Engineer: The target is an ATPase from Pseudomonadota, possibly a single domain of it: MQRFYQNAKLGLIEDINNFGIFLDTKPLKTPQKKLFTIPCLKLAEMICEEWNSQDEIIIPSTMPLTRIGYTALDQIEPNRSLYEQQISRYLITDTLCYRVAHPIELAKIQDNTWSPLLTWVEKEFGIYLKETYGVVAIDQPMRSIKKVNDILMGLSIWELSGLLLSVRISGSLVVGLGMYKNYLDADEAFKVSEVERTWQIKRWGEDSEIQEIRRKIKGDFLAAENFFEAISI

The starting minibinder is: DEELEAFLIFLLKYLRRDYMRERKPHQLLELLKSVASKNKKYKKYLIGYLKLLAKIAGGEFSEDINALIKSLEKQ

A model of the two together, with the target as the first chain:
Amino acid sequence: MQRFYQNAKLGLIEDINNFGIFLDTKPLKTPQKKLFTIPCLKLAEMICEEWNSQDEIIIPSTMPLTRIGYTALDQIEPNRSLYEQQISRYLITDTLCYRVAHPIELAKIQDNTWSPLLTWVEKEFGIYLKETYGVVAIDQPMRSIKKVNDILMGLSIWELSGLLLSVRISGSLVVGLGMYKNYLDADEAFKVSEVERTWQIKRWGEDSEIQEIRRKIKGDFLAAENFFEAISI
Amino acid sequence: DEELEAFLIFLLKYLRRDYMRERKPHQLLELLKSVASKNKKYKKYLIGYLKLLAKIAGGEFSEDINALIKSLEKQ
């Protein structure tokens, strides 16, 4: 899509702490035609900058905060329980719980990198997770699933949207919660979630397609970090 | 054999993430189907993992995963 506006500006919509993005004189709307209202100034400023930073062609992949906001308003708000279930079910397939027995060098890297995070999530949230080795599927304790569900019920649609992104790009609810609590930054979250691929690249090299994918993932982790920082103010 | 197990873990974890992010789940399913067809020894483990993936997948992707599971169970 070609850029059709000269400036993006903030404006108040309705009451204090309800911010809109104005493309010239028109308020930005979501793809579902909802008025794009943002509940905090810092996030609104960063989204406004995404729209101002576009060149002649609008490139949605450079606008991750806008997309997180679209998800919050268009997807999560009308279907909250569906997305809470999607997020909580990542606990069952959390990448930090599915480890290799061999080769032993990779197994040691997984243990050194991931076990501290499993310890942290238990201490921080009371969530205990079991580990498995090889490709054997496991069921996580129902008590841990219940604790996750209780946490998710208390989050805003904005917190849920940021968490959904973090969980999807990492494959891990633990990593997502780590980012939400500022326990992990974007670089740490990337390294944690990419342990096996980094090990594989050292052994067999990296092609340009994988390099491009990893660059996009790094950008998404940075977006999630920036999003969580903006909504915590 | 140990290399194959590590490779299957890479397929199930990293390809799932990349395809869910890029919204190309069918390419992942075709790859998993091919692997399962060529290696009977790992088929039951792949079915177990696919059942867990179906629990977090939404809509059409979950249905596609379940169809693959049924196909593999008939072999």

Analyst: Every structure and binding outcome here is a computed prediction, not a measurement.

Engineer: Is the design with binder mutations Leu8Ser and Arg17Ala going to bind worse?

Analyst: Yes, it is predicted to be worse, so the starting sequence stays. Both positions are in helix 1, but neither version is placed reliably on the target, so contacts cannot explain the loss.

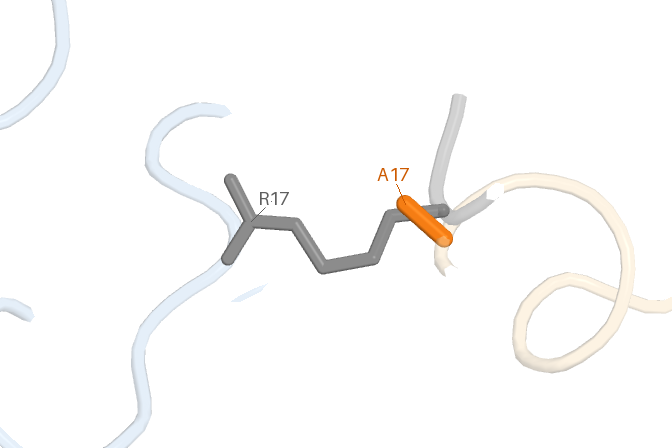
Arg17Ala, with the old binder overlaid on the new pose and no target residue near enough to draw; close-ups show old side chains gray, new ones orange and target residues blue. Only one of the repeated predictions is pictured each time, with dashes for its possible hydrogen bonds; the text follows the consensus of the predictions, so the two can differ.

Engineer: What's the likely effect of Tyr14Asp with Tyr49Leu?

Analyst: Likely no real change, and neither is kept. Asp14 in helix 1 forms a salt bridge with target Arg197, and Leu49 in helix 3 rests against target Val135. The parent sequence has no dependable pose for comparison.

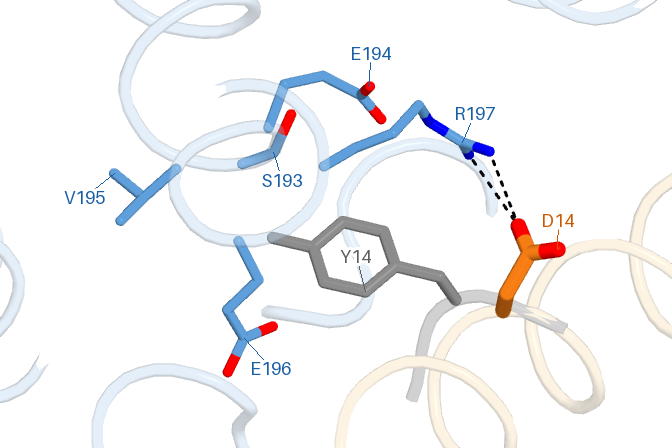
Tyr14Asp beside target Glu194, Glu196 and Arg197.

Engineer: Where does Lys24Gln with Tyr45Asp land relative to the parent sequence?

Analyst: Far above it in predicted binding, and it becomes the parent sequence. The binder now has a defined pose, with Asp45 in helix 3 against target Val135 and Val136, and loop residue Gln24 grazing target Glu209. These modest contacts don't explain so large a gain, and neither mutation can be credited alone.

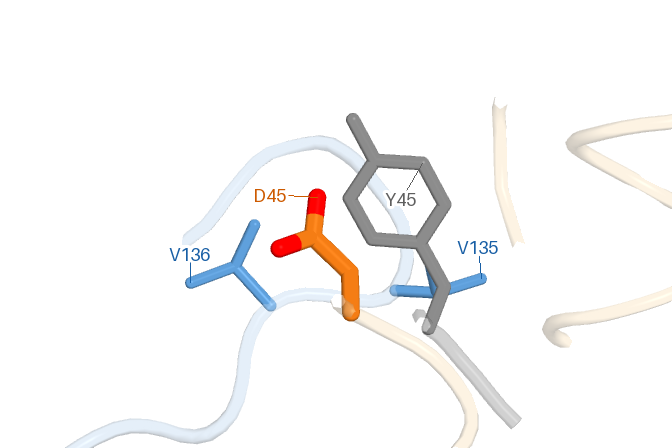
Tyr45Asp with target Val135 and Val136.

Engineer: Is Glu2Phe with Leu46Ile going to bind worse?

Analyst: Yes, the model has it worse. Phe2 in helix 1 still touches target His102 but cannot make the glutamate's hydrogen bond. Position 46 in helix 3 only brushes target Val135 either way. Binder Asp45 also loses target Val136, and a new salt bridge from binder Arg21 to target Asp220 apparently doesn't compensate.

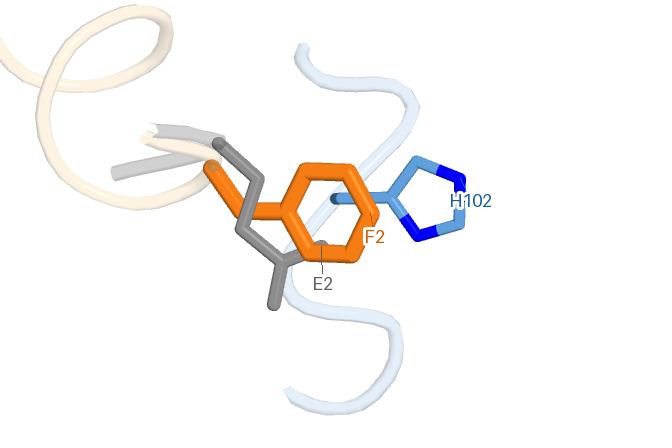
Glu2Phe next to target His102.

Engineer: What's the likely effect of Glu5Ser with Ile56Asp?

Analyst: Likely a loss in binding. Ser5 in helix 1 gives up light contact with target Gly134 and Val135. In helix 3, Ile56 lies against target Arg89, whereas Asp56 forms a salt bridge with it and touches target Gln86. That ion pair may not repay the cost of stripping water from a charge, and binder Arg16, Arg23 and Tyr49 lose contacts too.

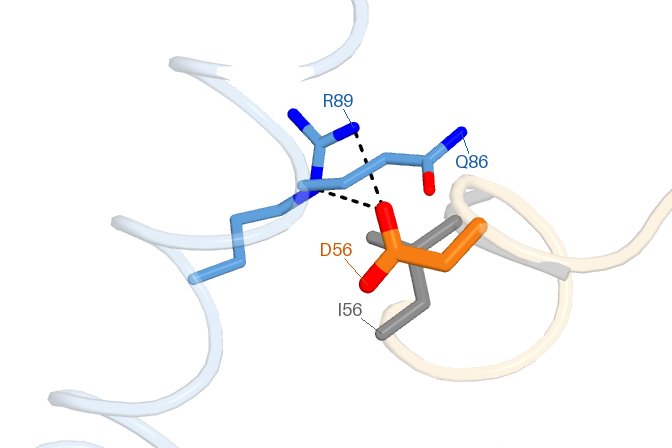
Ile56Asp with target Gln86 and Arg89, the old binder overlaid on the new pose.

Engineer: Where do Ile9His, Tyr19Val and Tyr49Asn together land?

Analyst: Above the parent sequence in the prediction, so all three carry forward. Ile9 touches target Val100 and Gly134. His9 lies along Tyr98, Arg99 and Val100 and hydrogen bonds to Glu196 and the Gly134 backbone. Asn49 gives up the tyrosine's contact with target Tyr98, keeps Ala137 and bonds to the Val135 backbone. Val19 in helix 1 lets go of target Ile213, Lys216 and Ile217. The pose shifts, bringing binder Met20 onto target Arg89 and Tyr90, so the gain may reflect the whole reseating.

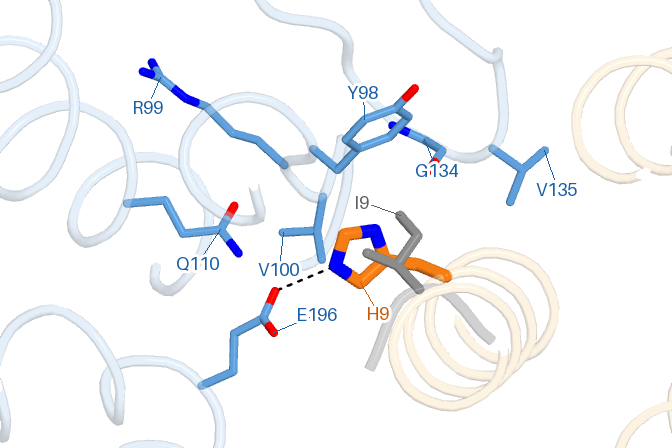
Ile9His among target Tyr98, Arg99, Val100, Gly134 and Glu196.

Engineer: Is Glu2Gly with Phe10Tyr going to bind worse?

Analyst: No, about equally by prediction, and the parent sequence stays. Gly2 loses target His102, suggesting that contact is dispensable in this pose. Tyr10 in helix 1 leans on target Glu196 as the phenylalanine does.

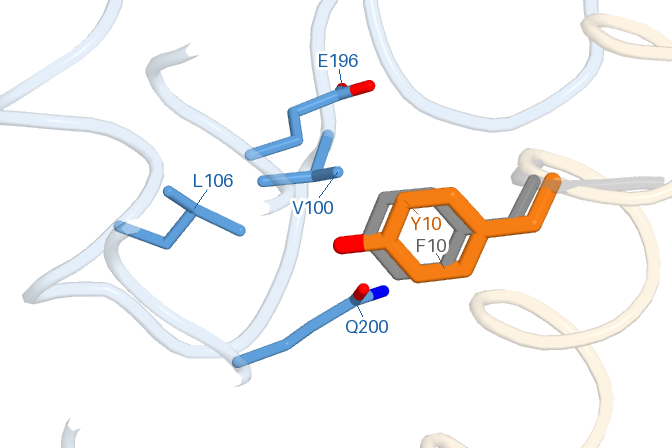
Phe10Tyr near target Val100, Leu106, Glu196 and Gln200.

Engineer: What's the likely effect of Glu2Phe with Leu12Val?

Analyst: Likely no real change, so neither is kept. Phe2 again touches target His102 without the hydrogen bond, and the shorter Val12 in helix 1 no longer reaches target Val135. Binder Lys13 gains hydrogen bonds to target Thr95 while binder Ile56 loses target Arg89, so the changes may cancel.

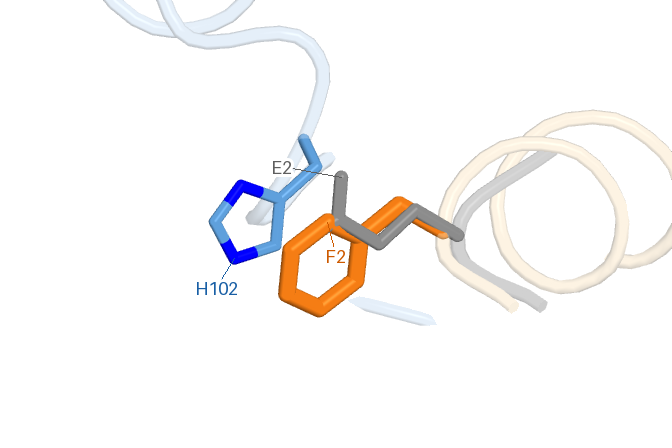
Glu2Phe beside target His102.

Engineer: Where does His9Leu with Phe10Arg land?

Analyst: Far below the parent sequence in predicted binding. Leu9 touches target Val100, Gly134 and Val135 but makes none of the histidine's hydrogen bonds. Arg10 gives up the ring's contact with target Glu196 and only skims Gln200. Binder Glu5 and Leu12 lose their hold on the target loop as well. Either mutation could be responsible.

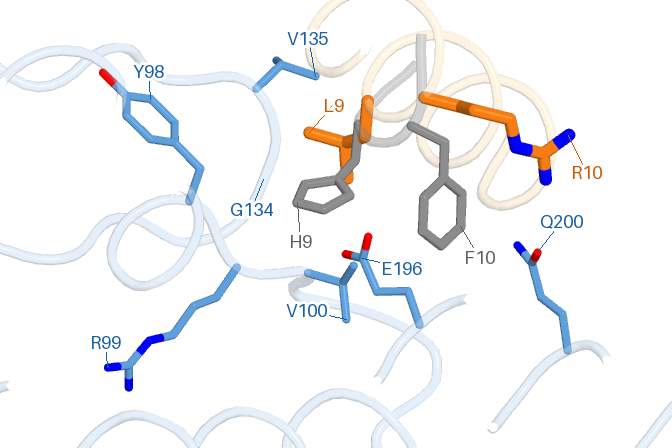
His9Leu and Phe10Arg with target Val100, Gly134, Val135, Glu196 and Gln200.

Engineer: Is Ala6Leu with Lys55Pro going to bind worse?

Analyst: No, it is expected to bind better, and it becomes the parent sequence. Ala6 in helix 1 scarcely reaches target His102, whereas Leu6 nestles against Val100, Pro103 and Trp199. Position 55 in helix 3 goes from no lasting contact to brushing target Arg89, and binder Lys13 gains hydrogen bonds to target Thr95. Covering the hydrophobic patch is the plausible cause, though the proline's part isn't separated.

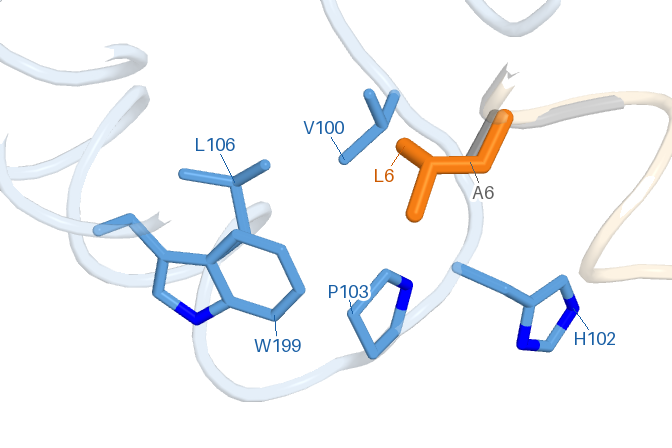
Ala6Leu with target Val100, His102, Pro103 and Trp199.

Engineer: What's the likely effect of Arg16Asn with Arg21Trp?

Analyst: Likely a loss in binding. Both are in helix 1. Arg16 lies across target Thr93 and Tyr98, while the shorter Asn16 hydrogen bonds to Thr93 and the Gly171 backbone instead. Trp21 loses the arginine's bond to the target Arg168 backbone and finds no replacement. Binder Met20 also leaves target Arg89, Tyr90 and Thr93.

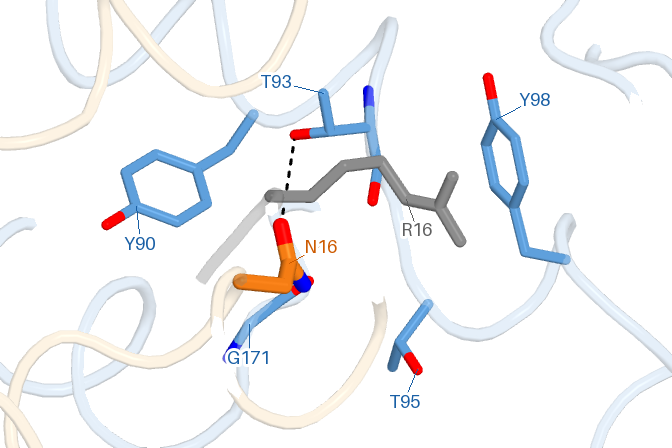
Arg16Asn with target Thr93, Tyr98 and Gly171.

Engineer: Where do Arg16Gln, Arg21Lys and Asn49Asp together land?

Analyst: Below the parent sequence, as modelled. Gln16 keeps target Thr93 but not Tyr98. Lys21 only grazes target Tyr90 and Arg168, without the backbone bond. Asp49 still touches target Ala137 but loses the bond to the Val135 backbone, perhaps because aspartate lacks asparagine's hydrogen bond donor.

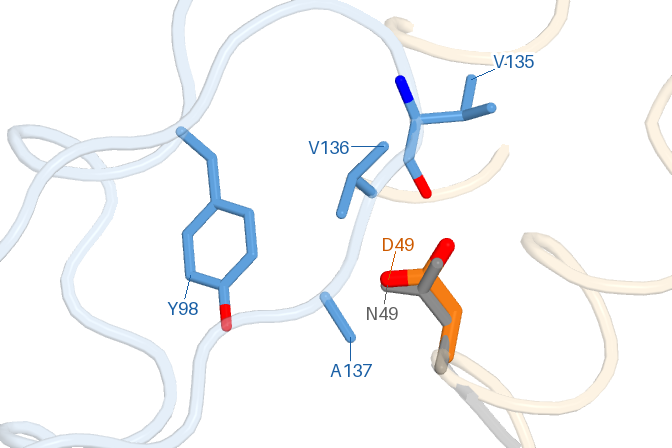
Asn49Asp near target Val135, Val136 and Ala137.

Engineer: Is His9Val with Glu22Gln going to bind worse?

Analyst: No, the prediction is about equal, and the parent sequence stays. Val9 touches only target Gly134, and Gln22, in the loop after helix 1, loses the glutamate's hydrogen bond to target Gln86. The contacts don't explain why this costs so little. It suggests His9's bonds are not essential and points to Phe10Arg in the earlier large drop, although the parent sequence differs now.

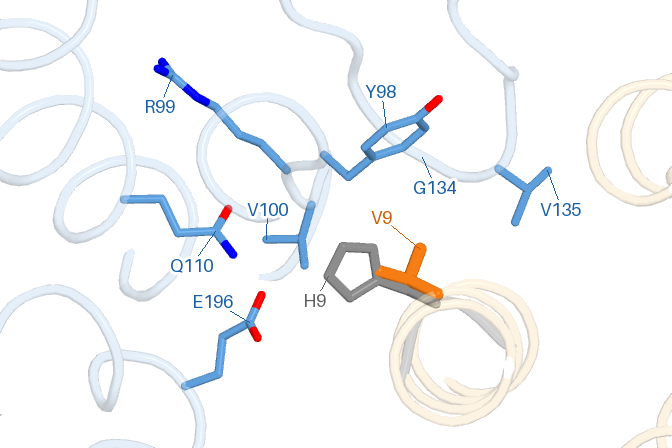
His9Val with target Arg99, Val100, Gly134 and Glu196.

Engineer: What's the likely effect of Lys13Ser with Gly48Ile?

Analyst: Likely a loss in binding. Lys13 in helix 1 stretches along target Thr95 and Tyr98, hydrogen bonds to both backbones and forms a salt bridge with Glu196. Ser13 retains just a hydrogen bond to Glu196. Ile48 in helix 3 meets target Ala137 more fully than glycine, but binder Met20 loses its usual partners. The missing lysine is the likelier cause, though it isn't isolated.

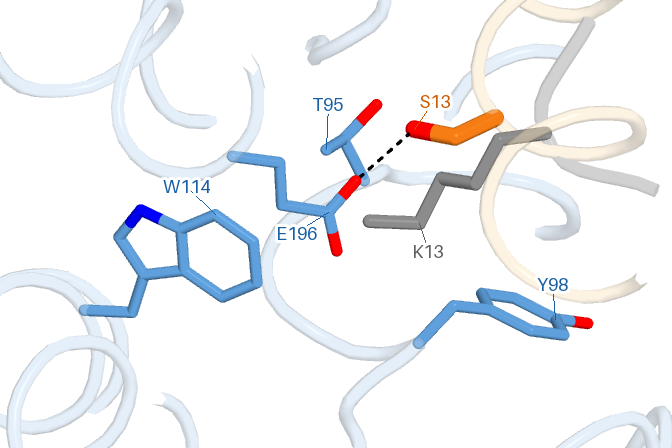
Lys13Ser with target Thr95, Tyr98 and Glu196.

Engineer: Where does Arg16Gln with Arg17Glu land?

Analyst: On par in the prediction, so neither is kept. Gln16 loses target Tyr98 but touches Thr93 and bonds to its backbone. Arg17 sits near the like charge of target Arg197. Glu17 turns that into a salt bridge but is close to target Glu194, plausibly swapping one repulsion for another. With Gln16 tolerated here, the earlier losses involving position 16 may owe more to the accompanying mutations, which both times replace Arg21.

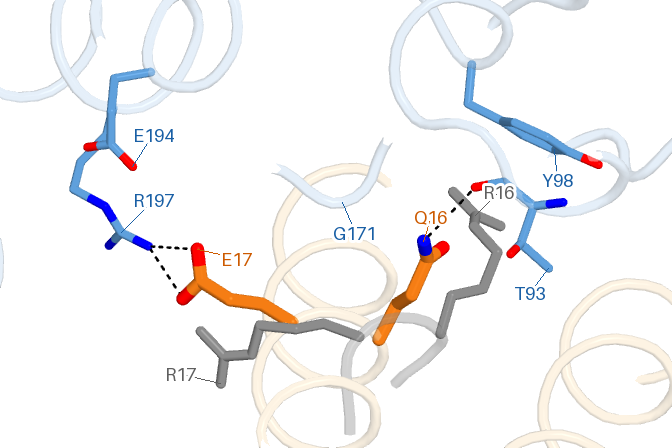
Arg16Gln and Arg17Glu with target Thr93, Tyr98, Glu194 and Arg197.

Engineer: Which design is best overall?

Analyst: The one carrying Ala6Leu, Ile9His, Tyr19Val, Lys24Gln, Tyr45Asp, Tyr49Asn and Lys55Pro. It has a confidently modelled interface and far better predicted binding than the start: DEELELFLHFLLKYLRRDVMRERQPHQLLELLKSVASKNKKYKKDLIGNLKLLAPIAGGEFSEDINALIKSLEKQ

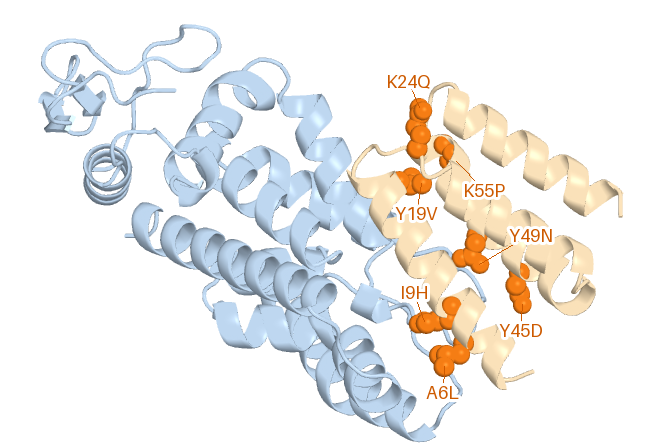
The final complex, with the target pale blue, the binder pale orange and side chains that differ from the start as orange spheres.

Engineer: What does this target want from a binder?

Analyst: The predictions favor an interface carried mainly by binder helix 1, though mutations always come in groups, so each assignment is an inference. They favor a hydrophobic side chain such as leucine at 6 for target Val100, Pro103 and Trp199, an aromatic ring at 10 against Glu196, and lysine at 13 reaching Thr95, Tyr98 and Glu196. Arginine at 21 suits the target Arg168 backbone. Position 9 accepts histidine or valine, and position 2 is permissive in the later pose.

On helix 3, they favor Asp45 and Asn49 along the target loop from Val135 to Ala137, with Ile56 against Arg89. They disfavor designs with arginine at 10, a shortened side chain at 13, a replacement for Arg21, or aspartate at 49 or 56. Avoid relying on an added salt bridge, since those from binder positions 14, 17 and 56 come with no predicted gain.